The target is a bacterial D,D-heptose 1,7-bisphosphate phosphatase.

Target sequence: MVVAKKAVFLDRDGVLNVEAGYIHNVEDLQLIPNVAKAVKKINDSGFFCCLVSNQSGPARGYYPDSHVKALHQRLEHLLWQEAQAKLDALYYCPYLSPQAGGVNPEFTYWGTWRKPNTGMLVAAAWEHNLDLKGSFMVGDKATDVDLAHNAGLTGILVTTGYGTKVMGGQYQHKTHPDYIASDLSEAVDWILQC

Starting nanobody binder, numbered sequentially rather than by an antibody scheme: QVQLQESGGGLVQAGGSLRLSCAASGSISKFPNKGWYRQAPGKQRELVAAILGTDIIIYANSVKGRFTISRDNAANTVYLQMNSLKPEDTAVYYCNVHRDIDGYYEEDYWGQGTQVTVSS

Structure prediction before any mutation:
């Protein structure tokens, strides 16, 4: 029996890159300080490092899905250039319902893929033989903590991006993260001491 | 909750101009993303123009250089100035405001639409 690997799941905006809403120009995607080194620590630890993000731009008609792929290529390039860090897999949800503003029929439907639904985590676990129970989700939003708890993971809230507003009740809803970190670097250090 | 009402549509000859207004029943400054969409009979709704956040503005290729989106937060109104109108611009035009690009309960509001008809 092959023992399932543990993972660190990462949100994109506000965790890896500076939160900037809809990033229309690929060159405007910029890393938050020290995240490349934090990802490198994950790479060196034996954890599977996996991006999990909601990306509604295609569903809203703001840009094509190929633009999201281009943003992810730049993100991977920046991580590699700064620390020789890599993401082992990338999952994202380009879908919205019509009620939520989906206008591109290719990306308009209800489904289980969009966070805090667990579809992306379940797919990652199936495809890469991951132990979700022993895994971590790091995000800056209440929906990331909810995702973790819905899937049986440890949920970590960072105070970069929207995290301070979430904790202050100024964004989304009240949430109870298992740990609160100032940024991804602190979150990773905490994970590695568990 | 916000209600949106479009106005300013009507019948206009090709080459003419119209200015659409979208009046909101409450503050639109809470919604960083604002847009105009249109739907012609038998076709899918499509993006015409959007303001994303404070300073990013995008236009569909078919309207670039002819249409201008703007807003007046004090008047709680979003505008679409449409110049050099073509028969292909004939559609019902809808305004939209939203916030939370990644939220569980996104606040998304749509107007009822205003008809624009461009005669040749």

All structures and outcomes here are computed predictions, untested in the laboratory.

What happens when the starting binder, the first baseline, takes the mutations I58F in CDR2 and D100N in CDR3?

Result: The candidate is predicted to bind much more weakly and is dropped. In the baseline, Ile58 rests against the target's His24 and Tyr62, while Asp100 hydrogen-bonds to its Tyr171. No reliable pose emerges for the candidate, so the added bulk and the lost charge cannot be judged separately.

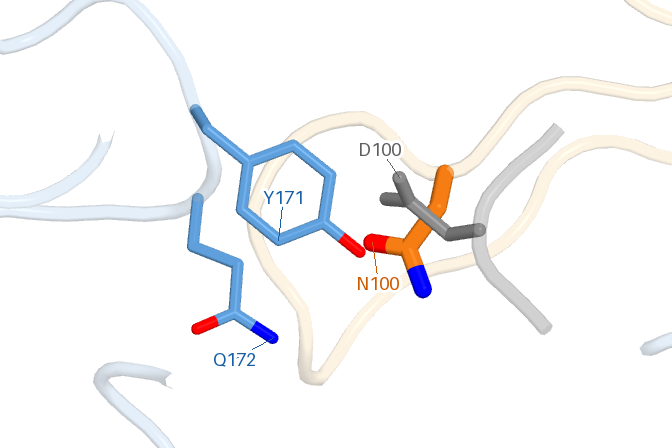
D100N near target Tyr171 and Gln172, with the old side chain gray, the new one orange and target residues blue. These views use one predicted model apiece and draw its polar contacts as dashes; the text goes by what most predictions agree on, which may be fewer bonds.

How do D100E, G103L and Y104E, all in CDR3, affect the baseline?

Result: Predicted binding is about the same, and the baseline stays. The longer Glu100 trades the target's Tyr171 for hydrogen bonds to Tyr22 and Ser56 and a salt bridge with Arg60. Binder Ile101 also picks up the target's Tyr162 and Tyr171. However, Leu103 loses glycine's backbone hydrogen bond to target Arg114, and Glu104 gives up most of tyrosine's packing against Pro116 and Thr143. Gains and losses may cancel.

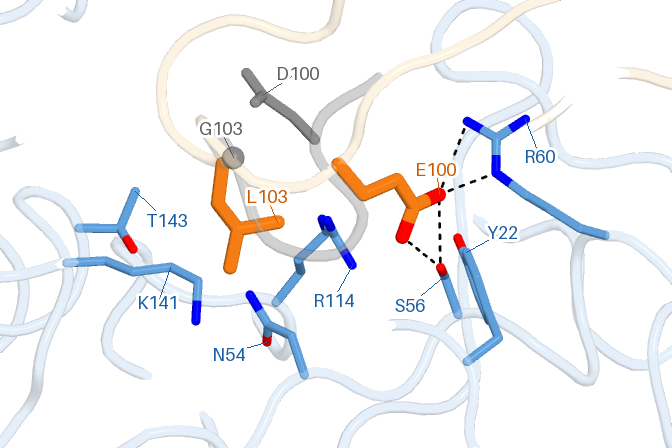
G103L and D100E with target Tyr22, Ser56, Arg60 and Arg114.

What follows from H98K and E106Y in CDR3?

Result: Much weaker binding is predicted, and neither mutation is kept. His98 sits among the target's Tyr22, Arg60 and Tyr62, hydrogen-bonding to the last two, and Glu106 forms salt bridges with Arg60 and Arg114. The candidate has no dependable pose. Adding a positive charge and removing a negative one plausibly suits these arginines poorly.

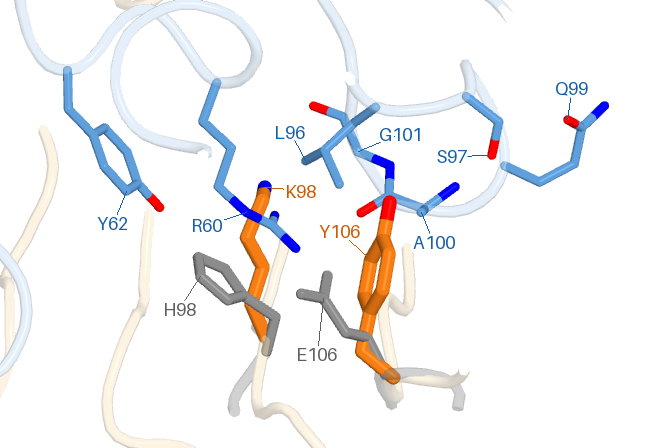
E106Y and H98K overlaid on the baseline pose, near target Arg60, Tyr62 and Ala100.

How does the CDR3 mutation I101Y fare alone?

Result: It leaves predicted binding essentially unchanged and is not adopted. Ile101 touches the target's Gly21 and Tyr22, with a backbone hydrogen bond to Ser56. Tyr101 instead lies against Tyr171 and Gln172, its backbone bonding to the latter. One set of contacts seems to replace another of similar worth.

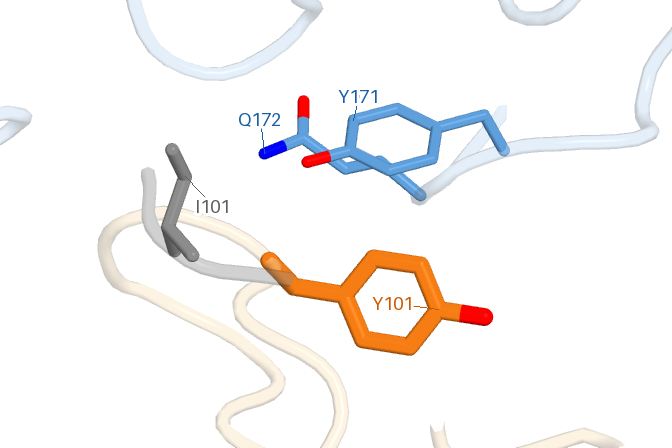
I101Y with target Tyr171 and Gln172, the baseline overlaid on the new pose.

What does A50M do in CDR2?

Result: This candidate is predicted to bind more weakly, so Ala50 stays. Both side chains touch the target's Tyr62, and methionine finds no new partner. Meanwhile, binder Gly103 loses its backbone hydrogen bond to target Arg114. The larger side chain may crowd Tyr62 and nudge the binder out of place.

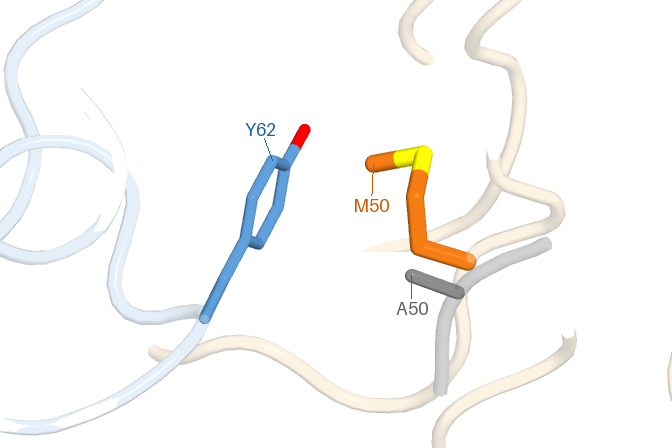
A50M beside target Tyr62.

How does CDR3 respond to I101E, E106A and D108N?

Result: The binder is predicted to bind more tightly, and all three mutations enter the baseline. Glu101 hydrogen-bonds to the target's Tyr22 and to both side chain and backbone of Ser56, while its own backbone bonds to Arg114. Binder Asp102 and Tyr104 gain hydrogen bonds to target Thr143 and Asp146, respectively, although Gly103 loses its bond to Arg114.

Ala106 gives up both arginine salt bridges, and Asn108 keeps only its packing on target Ala100, losing the links to Arg60 and Gly101. Those salt bridges are evidently dispensable here. A carboxylate in the polar site around target Ser56 may more than compensate, but no mutation is isolated.

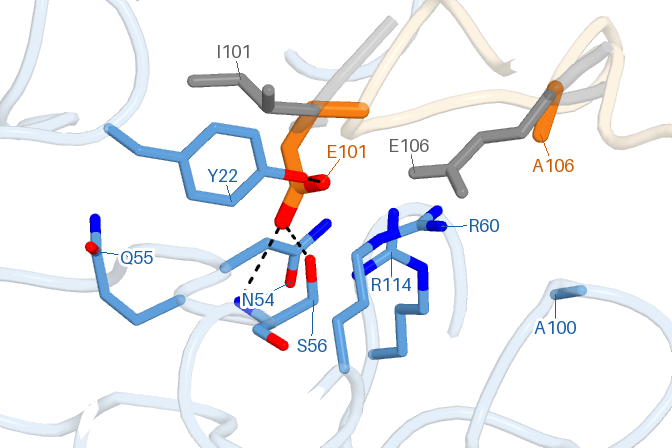
I101E and E106A with target Tyr22, Ser56, Arg60 and Arg114.

What is the effect of A50F in CDR2 together with E101F in CDR3?

Result: The pair is predicted to bind more weakly, and the baseline stands. Phe50 still touches only the target's Tyr62. Phe101, whose ring cannot replace glutamate's hydrogen bonds, moves to Tyr171 and Gln172, as tyrosine did. Binder Ala106 gains contact with target Ala100, but Asn33 leaves target Tyr22 and Asp102 loses its salt bridge with Lys141. Either mutation could be responsible.

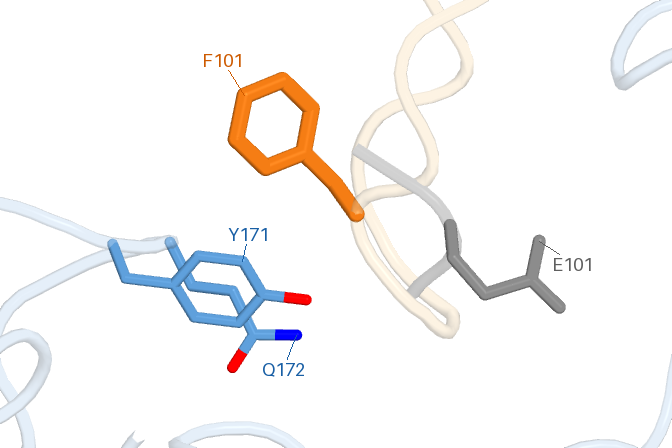
E101F with target Tyr171 and Gln172, the baseline overlaid on the new pose.

What comes of G103D and Y105N in CDR3?

Result: Tighter binding is predicted, making this candidate the baseline. Asp103, like glycine, only grazes the target, and position 105 has no lasting contact before or after. Nearby, binder Asp100 gains a hydrogen bond to target Tyr162, and Glu101 settles against Asn54 and Gln55, while the bonds to Thr143 and Asp146 disappear. The mutations may reshape the loop, but the contacts do not clearly explain the gain.

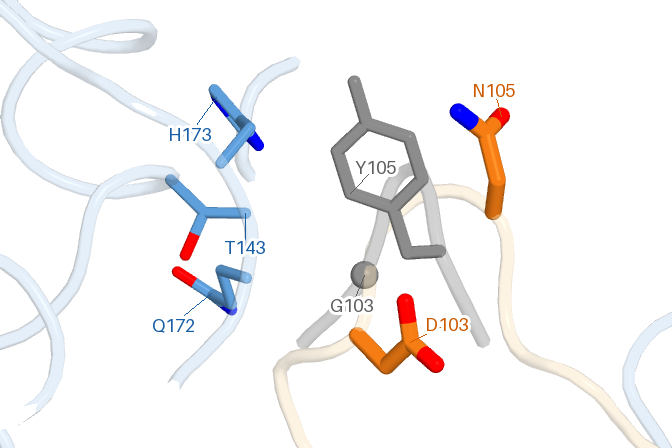
G103D and Y105N near target Thr143, Gln172 and His173.

How does the baseline take I28L in CDR1 and E101I in CDR3?

Result: It is predicted to bind more weakly, and both mutations are discarded. Neither residue at position 28 holds a contact. Glu101 by now has a salt bridge with target Arg114 as well as its bonds to Ser56, whereas Ile101 merely leans on Gln172. Binder Asp100 and Asp102 also lose hydrogen bonds to target Tyr162 and Gln172, respectively. Losing the glutamate is the likelier cause.

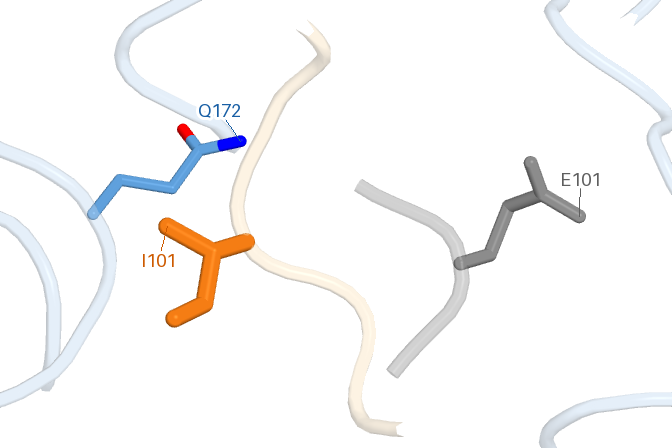
E101I with target Gln172, the baseline overlaid on the new pose.

What if CDR3 carries D100T and D102K?

Result: Predicted binding falls sharply, so both aspartates remain. Asp100 hydrogen-bonds to the target's Tyr162 and Tyr171. Asp102, though close to the like-charged target Asp11, pairs with Lys141 and bonds to Asn54. A lysine here could repel Lys141, and threonine may miss the tyrosines, but without a credible pose both explanations are inferences.

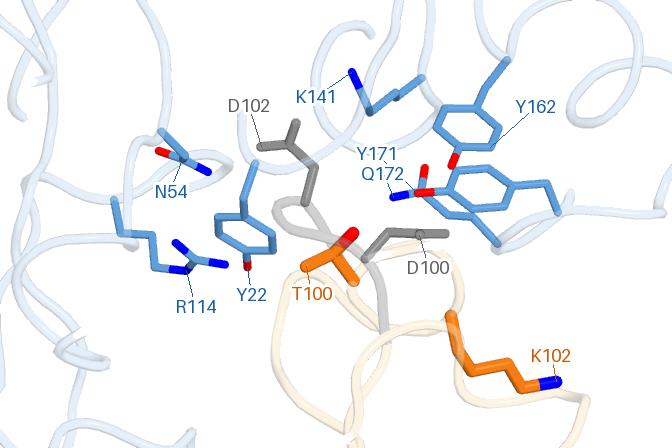
D102K and D100T overlaid on the baseline pose, near target Lys141, Tyr162 and Tyr171.

Where do I56N in CDR2 and D102Q and N108L in CDR3 lead?

Result: The candidate is predicted to bind about as tightly as the baseline, which is retained. The pose shifts. Asn56 bonds to the backbone of target Tyr22, which isoleucine only brushed. Gln102 leaves Lys141 and Asp11 to hydrogen-bond with Gln55, Ser56 and Arg114, and Leu108 loosens the contact with target Ala100. Binder Asp100 gains a salt bridge with target Arg60, but His98 loses its bond to that arginine and, like Asn33, its packing on Tyr22. The rearrangement appears to be an even trade.

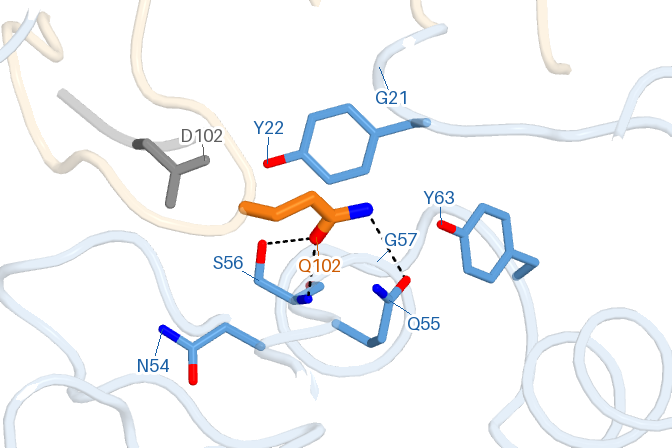
D102Q with target Tyr22, Gln55 and Ser56, the baseline overlaid on the new pose.

What do N33I, L52R and D100N, one in each CDR, do together?

Result: They give a candidate predicted to bind far more weakly, and none is kept. In the baseline, Asn33 touches the target's Tyr22, Leu52 its Tyr62, and Asp100 its Tyr162 and Tyr171. No convincing pose is found. Arginine may suit the aromatic patch poorly, and D100N again accompanies a large loss, though never alone.

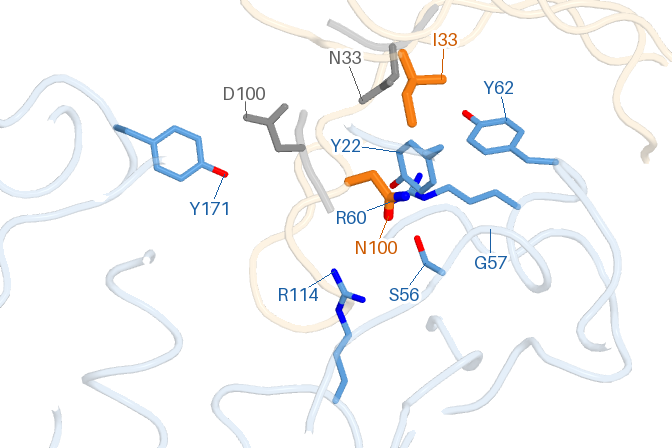
D100N and N33I overlaid on the baseline pose, near target Tyr22, Tyr62 and Tyr171.

What changes with N33G in CDR1 and D100G in CDR3?

Result: The modelled binding is weaker, and the baseline holds. Gly33 loses the packing on target Tyr22, and Gly100 cannot keep aspartate's hydrogen bonds to Tyr162 and Tyr171. Both barely reach the target. Lost contacts and greater loop flexibility could each contribute.

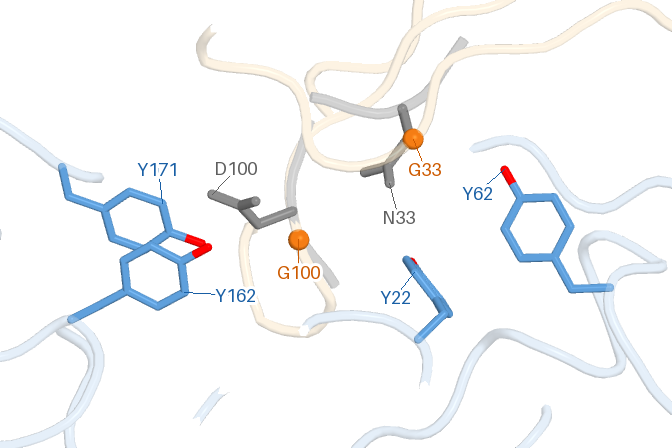
D100G and N33G with target Tyr22, Tyr62, Tyr162 and Tyr171.

What does the single CDR2 mutation I56S bring?

Result: The candidate is predicted to bind more tightly and becomes the baseline. Ile56 skims the target's Tyr22 and His24, and the new serine skims only His24. No added contact explains the gain, though a small polar residue may suit this edge better than a poorly buried hydrophobic one.

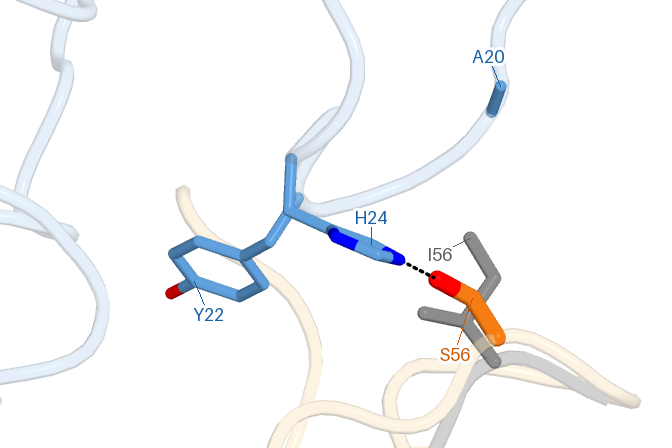
I56S near target Ala20, Tyr22 and His24.

How do S56R in CDR2 and H98G and Y104N in CDR3 fare?

Result: This combination is predicted to bind much more weakly and is set aside. Arg56 gains hydrogen bonds to the backbone of target Ala20 and Tyr22, but Gly98 loses all of histidine's contacts. Asn104 abandons the target's Pro116, Thr143 and His173 for its Ser97 and Trp110. Binder Asn33, Ala50 and Glu101 also lose packing. Removing two anchoring rings probably outweighs the new bonds.

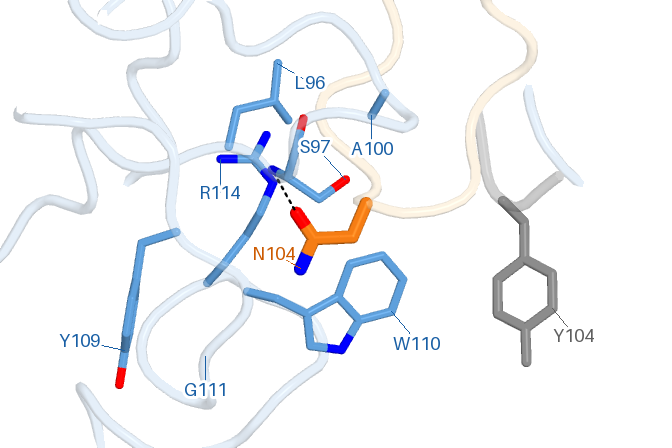
Y104N with target Ser97 and Trp110, the baseline overlaid on the new pose.

The best design carries I56S, I101E, G103D, Y105N, E106A and D108N. It has a confidently modelled interface and is predicted to bind much more tightly than the start.

Final sequence: QVQLQESGGGLVQAGGSLRLSCAASGSISKFPNKGWYRQAPGKQRELVAAILGTDSIIYANSVKGRFTISRDNAANTVYLQMNSLKPEDTAVYYCNVHRDEDDYNAENYWGQGTQVTVSS

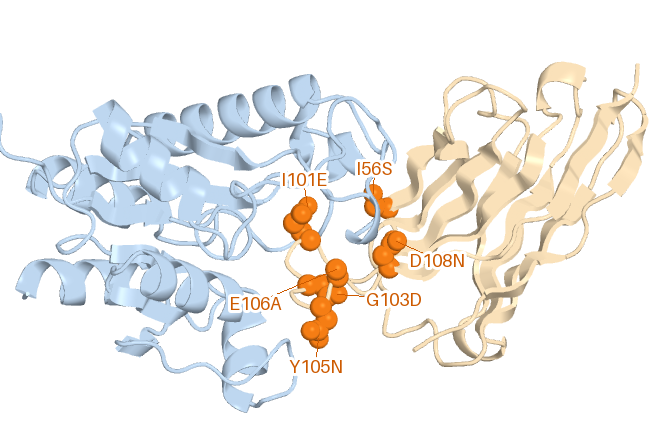
The final complex, with the target pale blue, the binder pale orange and the mutated side chains as orange spheres.

What does this target want from a binder?

The predictions favor an acidic CDR3 stretch: Asp100 facing the target's Tyr162 and Tyr171, Glu101 bonding to its Tyr22, Ser56 and Arg114, and Asp102 pairing with its Lys141. Glu100 and Gln102 are tolerated in combinations that rearrange the contacts. Two rings flank this stretch, His98 among the target's Tyr22, Arg60 and Tyr62, and Tyr104 against its Pro116, Thr143 and His173.

Binder Asn33, Leu47, Ala50, Leu52 and Ile58 cover the patch around target Tyr22 and Tyr62, with a small residue preferred at 50 and serine at the edge position 56. Framework Tyr37, Gln44 and Trp110 add support at the target's Arg60, Val103 and Pro105, while salt bridges from binder positions 106 and 108 appear optional.

The predictions argue against bulk at binder position 50. With less certainty, because these mutations come in groups, they also disfavor replacing Glu101 with a hydrophobic residue, removing His98 or the charge at 100, and placing lysine at 102.